The binding site on this cupin type-2 domain-containing protein from Chloroflexota posed a mixed chemical problem. Its strands and loops presented nonpolar side chains, prolines and a tryptophan alongside positively charged groups, so a helical minibinder had to cover greasy surface while accommodating charge.

Target sequence: MKVFHLPESVKFDQHRPHAEPLHVDKMGRVLLFGLRPGQTVAEHSAPSSPVYIVVLSGKGIFTGGDGIEHVLGPGAMLVINPDESHAIRALEDALTFVAILHGSPWS

Starting binder sequence: GIIKKIEEAIEKGDELQVHTLFLESIHYAKQNEDARQLKGLKKVVKEYNKNPEMTAEQVREKLKKVFG

A model of the two together, with the target as the first chain:
Amino acid sequence: MKVFHLPESVKFDQHRPHAEPLHVDKMGRVLLFGLRPGQTVAEHSAPSSPVYIVVLSGKGIFTGGDGIEHVLGPGAMLVINPDESHAIRALEDALTFVAILHGSPWS
Amino acid sequence: GIIKKIEEAIEKGDELQVHTLFLESIHYAKQNEDARQLKGLKKVVKEYNKNPEMTAEQVREKLKKVFG
Repeated sequence: MKVFHLPESVKFDQHRPHAEPLHVDKMGRVLLFGLRPGQTVAEHSAPSSPVYIVVLSGKGIFTGGDGIEHVLGPGAMLVINPDESHAIRALEDALTFVAILHGSPWS
Repeated sequence: GIIKKIEEAIEKGDELQVHTLFLESIHYAKQNEDARQLKGLKKVVKEYNKNPEMTAEQVREKLKKVFG
């Protein structure tokens, strides 16, 4: 059993979002994202895996495959379908969220 | 596998994915307590960060030595 205190584990980068691995195995990945204000995760998709996201702090614009923008903050949870295009942008405050993916390049 | 995923990310210019996959690889080596693989991975990551003109093929060949 692993226990994380997520505020202490979050990291940021000056040039791009930072995705800190909390756990990686053959069945999945748990990533802790830190975005400085205004940073973006550019539109992309996760082949063969849903992405489960829980927002921890700050606010961000989350955009899925239908192009509808959702402004989400702490306590929001979303499911991105496999292969669904999505984009994320941090607003005025640093945005932190955990992302959980099925599948692994190690499998 | 992981080497192919990193190669593909570099070819696409997806810098977030490249850095994420490098961090995942380092994390995995730490979990497995593979000190030689960990040291090799950190060296490849440092070289890539200093020389972003490295081609996907150059990175692939270096990673093969680390994982091989």

All structures and outcomes came from structure prediction, and binding was never measured. In the starting model, the binder's second helix made most of the contacts, running from target R16 past P21 and V24 to K2, while the first, second and fourth helices all touched target W106. Edits refer to binder positions.

## Design 1: L16E and Q31E

With L16E and Q31E, the design was expected to be a weaker binder than the start. Binder E16 still lay against target P17 and V41, but brought a charge to a nonpolar patch. Binder E31 traded hydrogen bonds to target K2 and the V24 backbone for a salt bridge with K2. Either edit could have been responsible.

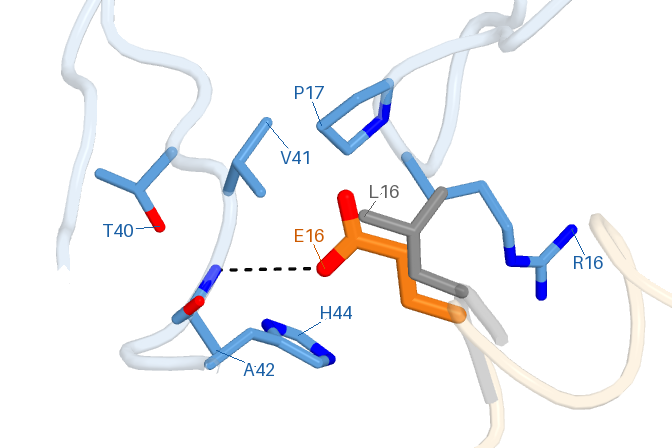
L16E near target R16, P17 and V41, with the old side chain gray, the new one orange and target residues blue. These views use one predicted model apiece and draw its polar contacts as dashes; the text goes by what most predictions agree on, which may be fewer bonds.

## Design 2: T20Y and Q31H

Combining T20Y with Q31H gave what was expected to be a much weaker binder. Binder T20 had rested against target A19, and binder Q31 had hydrogen-bonded to the target. No reliable complex was predicted, so the two rings' effects could not be separated.

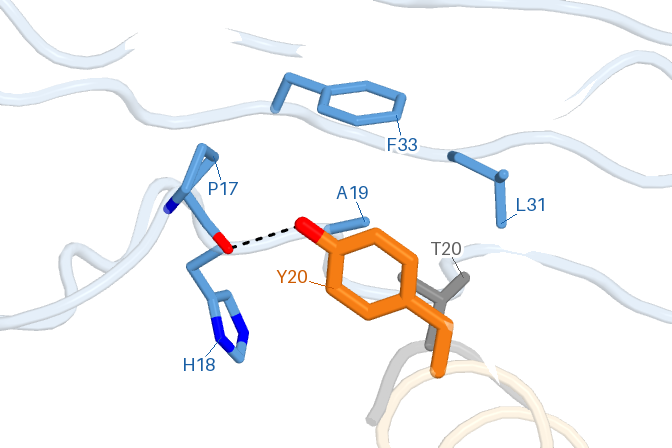
T20Y beside target A19, L31 and F33.

## Design 3: T20L

T20L alone was expected to weaken binding greatly. The model again found no dependable binding position. Leucine is larger than threonine and lacks its hydroxyl, and the result, together with the tyrosine variant, suggested limited room beside target A19.

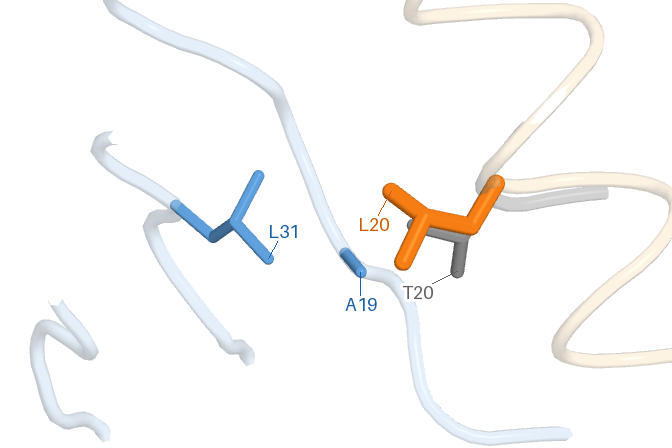
T20L beside target A19 and L31.

## Design 4: L23V and Q31W

A much weaker binder was also expected from L23V with Q31W. The shorter valine may have lost binder L23's contact with target P21, or tryptophan may have been too bulky near target K2. Without a trustworthy structure, neither explanation could be checked.

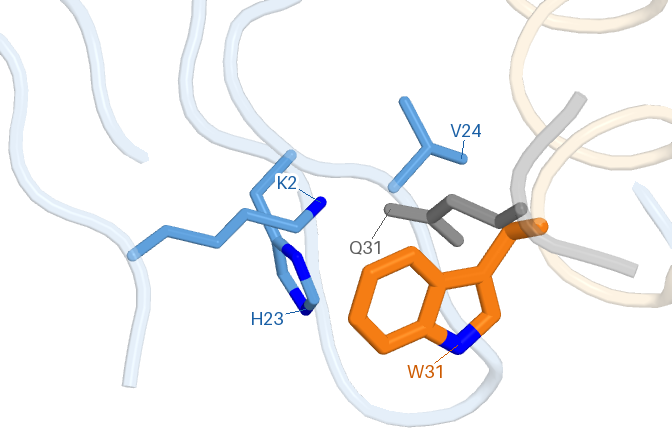
Q31W near target K2, H23 and V24.

## Design 5: E15S and H27K

The design carrying E15S and H27K was expected to be a stronger binder, and both edits were kept. Binder E15 had only grazed target R16, whereas serine hydrogen-bonded to it. Binder K27 retained histidine's contacts with target P21, L22 and V24 and its hydrogen bond to the L22 backbone, but lost the H23 contact and the bond to the P21 backbone. The new serine bond may have helped, though neither edit was isolated here.

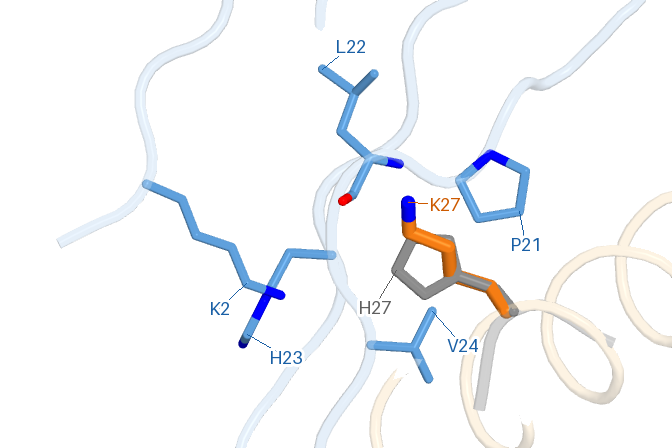
H27K beside target P21, L22, H23 and V24.

## Design 6: E53S

E53S was expected to leave binding about equal to that of the best design so far, and was not retained. Neither side chain at this loop position made lasting contact with the target.

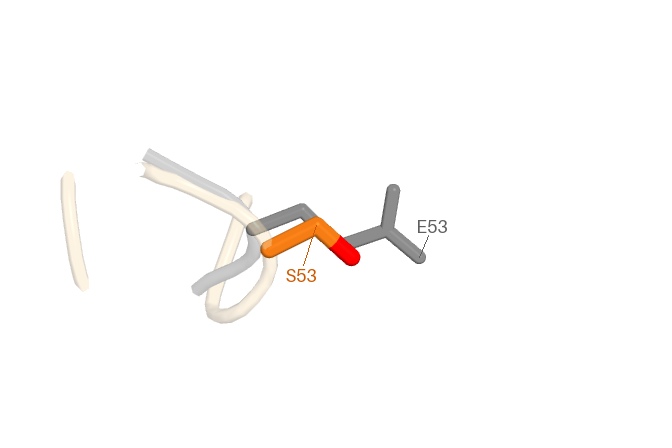
E53S, with no target residue close enough to draw.

## Design 7: L16R and E24T

Together, L16R and E24T were expected to make a far weaker binder. Arginine replaced the leucine on target P17 and V41, while threonine removed the carboxylate that had paired with target R29. Both were plausible causes, but the variant could not be placed reliably.

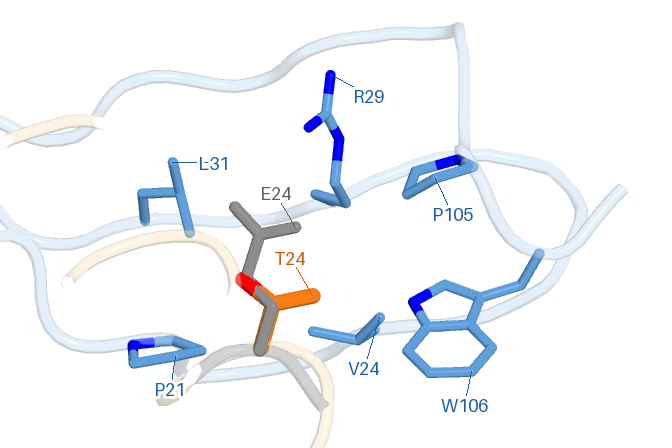
E24T laid onto the earlier design's pose, near target P21, V24, R29 and L31.

## Design 8: D14T

D14T was expected to yield a stronger binder and was carried forward. Neither residue at this loop position touched the target consistently. Elsewhere, binder K5 met target W106 and binder E24 met target P105, while binder I2 lost its packing and backbone hydrogen bond with P105. The benefit may have been indirect, through loop shape or the removal of a negative charge.

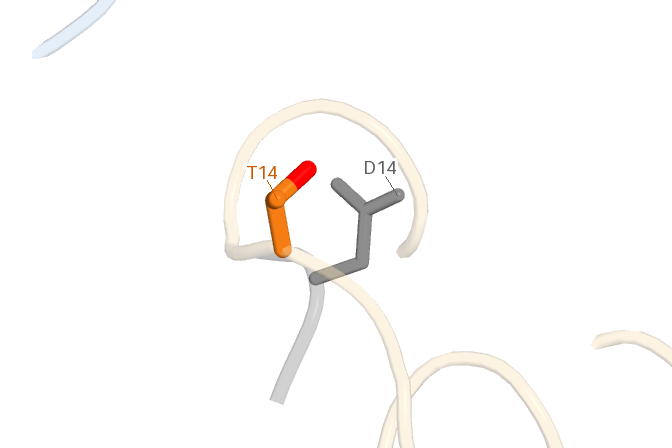
D14T, with no target residue within drawing range.

## Design 9: S15P

With S15P, the design was expected to be a weaker binder than the best design so far. Proline, which has no hydroxyl and restricts the backbone, lost serine's hydrogen bond and only brushed target R16, a likely reason for the decline. The contact shifts around target P105 and W106 seen in design 8 were also reversed.

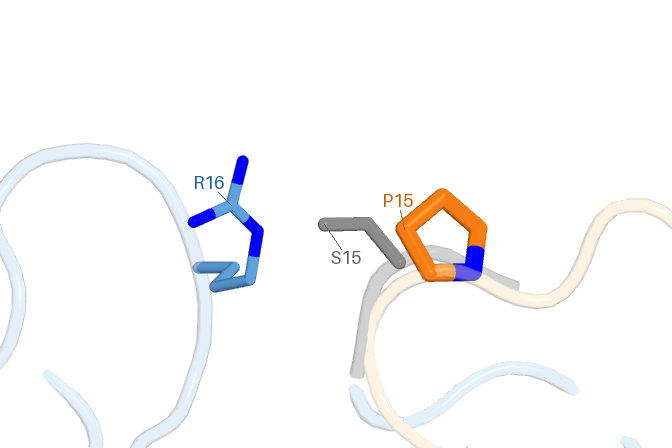
S15P next to target R16.

## Design 10: K27H

Restoring histidine through K27H was expected to produce a much weaker binder. Yet binder H27 added contact with target H23 and hydrogen bonds to the target's P21 and L22 backbone. Contacts around target P105 and W106 reverted toward the starting arrangement. The richer local contacts did not explain the loss, but this single edit showed that the model preferred lysine in this background.

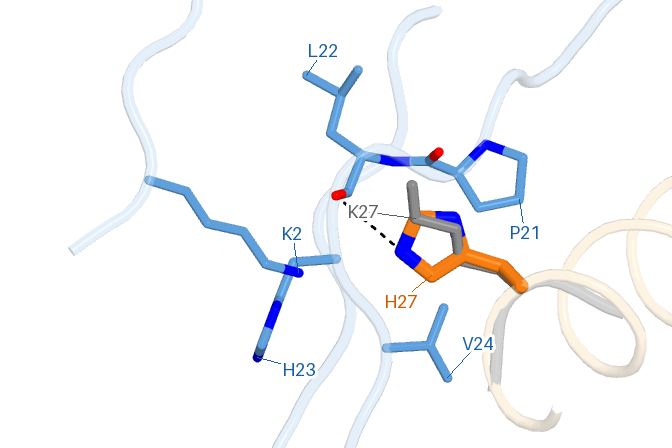
K27H beside target P21, L22, H23 and V24.

## Design 11: K5V and E24L

The pair K5V and E24L was expected to bind far more weakly. Binder K5 had lain against target W106, and binder E24 had combined nonpolar contacts with a salt bridge to target R29. Leucine could not supply that charge, although the uncertain structure and second edit left the cause open.

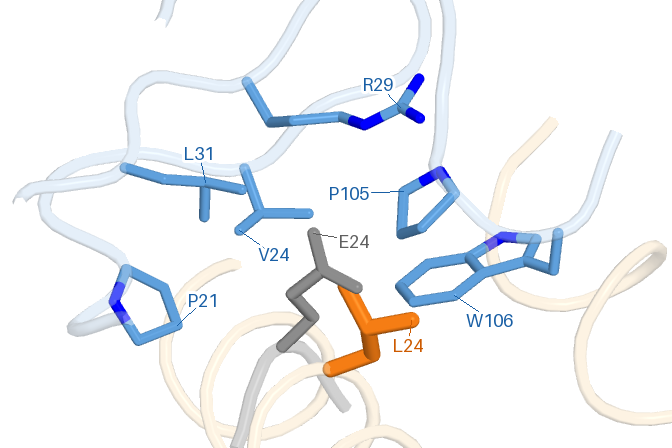
E24L laid onto the earlier design's pose, near target V24, R29, L31 and P105.

## Design 12: L16K and H19A

L16K with H19A was likewise expected to be a much weaker binder. No credible complex emerged. Lysine's charge may have suited target P17 and V41 poorly, and alanine removed the binder ring that had leaned on target R16.

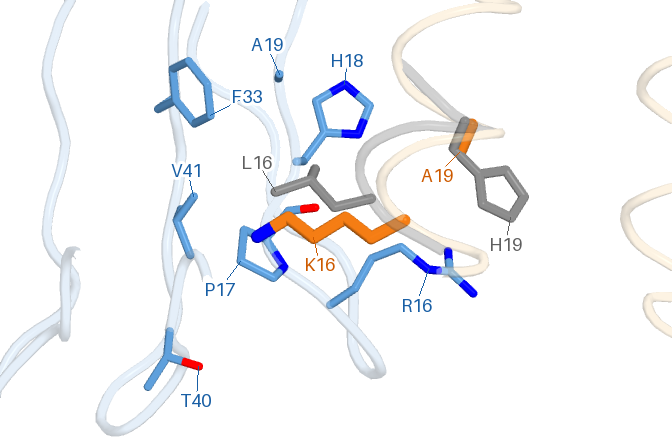
L16K and H19A laid onto the earlier design's pose, near target R16, P17 and V41.

## Design 13: L16R and T20M

Much weaker binding was expected from L16R and T20M. The binder's placement was again uncertain. The edits repeated earlier patterns, with a charge facing target P17 and V41 and a larger side chain facing target A19, and either could have sufficed.

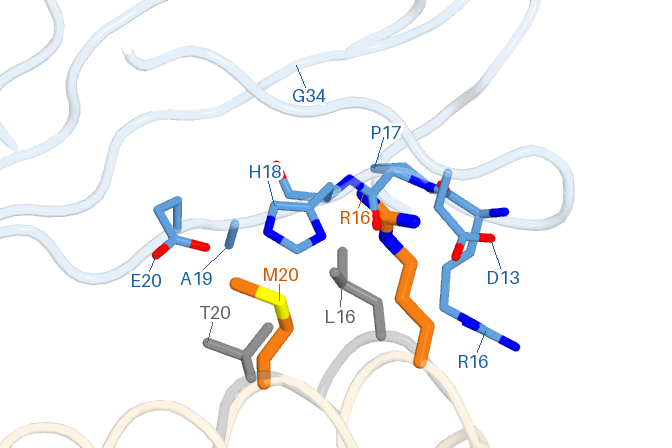
L16R and T20M laid onto the earlier design's pose, near target R16, P17 and A19.

## Design 14: E24W and S25W

Introducing E24W and S25W gave a design expected to be a far weaker binder. The edits removed the binder's partner for target R29 and added bulk where binder S25 had just skimmed target W106. Lost charge pairing or crowding could have been responsible, but no reliable structure was available to distinguish them.

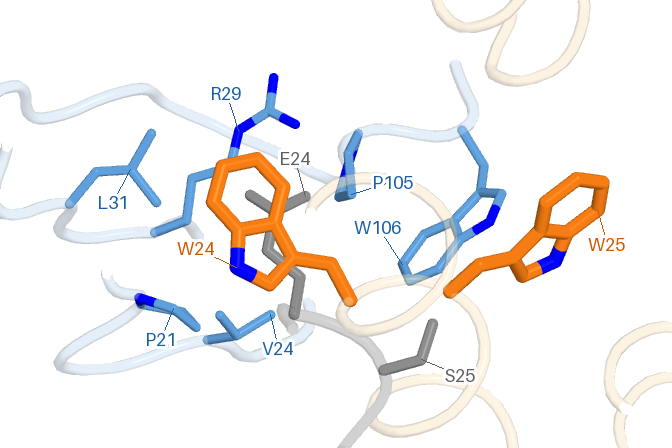
E24W and S25W near target V24, R29, P105 and W106.

## Design 15: G13V and Q31D

G13V and Q31D were expected to make a stronger binder, and both were retained. Binder V13 formed a backbone hydrogen bond to target R16, which glycine had not consistently reached. Binder D31 replaced glutamine's hydrogen bonds with a salt bridge to target K2.

Binder H19 also gained a hydrogen bond to target R16 as binder S15 lost its own. Binder S25 hydrogen-bonded to target W106 and binder L21 met target P105, while binder I2 and K5 left W106. The gain could not be assigned to either edit, particularly since a K2 salt bridge had also appeared in design 1, with the opposite outcome.

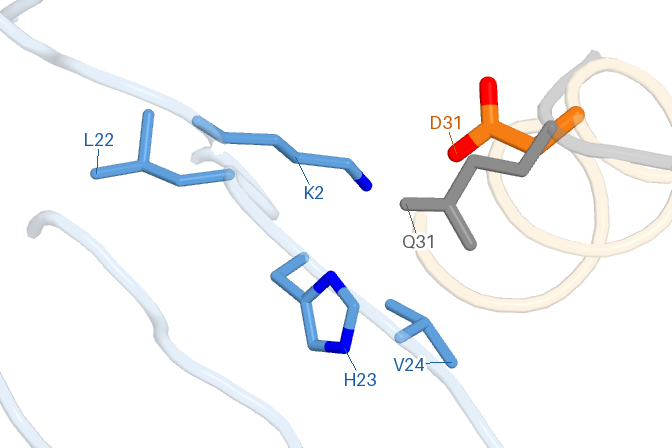
Q31D near target K2, H23 and V24.

## Design 16: K27W and F67L

With K27W and F67L, binding was expected to be essentially unchanged, and neither edit was kept. Tryptophan removed the positive charge that binder K27 held near target K2 and spread across target K2 and P21 through V24. Binder L67 stayed against target W106. However, binder D31 lost its salt bridge and binder S25 its hydrogen bond, so gains and losses may have cancelled.

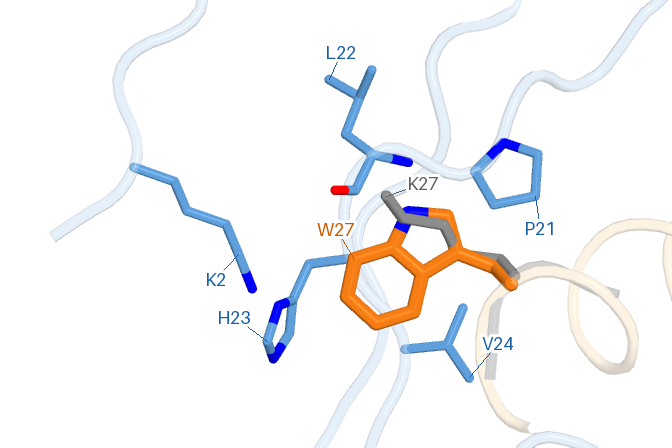
K27W beside target K2, P21, L22, H23 and V24.

## What the predictions favored

Design 15 was the best overall, carrying G13V, D14T, E15S, H27K and Q31D. Its interface was modelled with confidence, and it was expected to be a much stronger binder than the start.

Final binder sequence: GIIKKIEEAIEKVTSLQVHTLFLESIKYAKDNEDARQLKGLKKVVKEYNKNPEMTAEQVREKLKKVFG

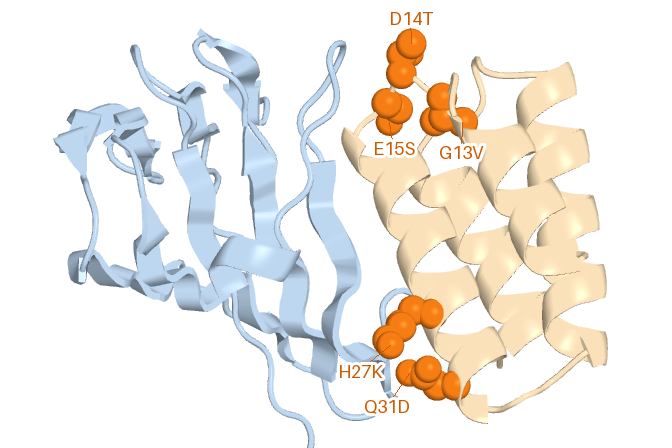
The final complex, with the target pale blue, the binder pale orange and side chains differing from the start as orange spheres.

The predictions favored a second helix with nonpolar L16 on target P17 and V41, small T20 against target A19, and L23 on target P21. Acidic binder residues met the target's positive charges, with E24 at R29 and D31 at K2. Target R16 received hydrogen bonds from binder H19 and the V13 backbone, while binder S25, Y28, R60, L63 and F67 surrounded target W106.

Single edits supported threonine over aspartate at binder position 14, serine over proline at 15, threonine over leucine at 20 and lysine over histidine at 27, although tryptophan at 27 was tolerated alongside F67L. The predictions disfavored larger side chains at 20 and, on the weaker evidence of paired edits, a charge at 16, loss of the carboxylate at 24 and aromatic rings at 31.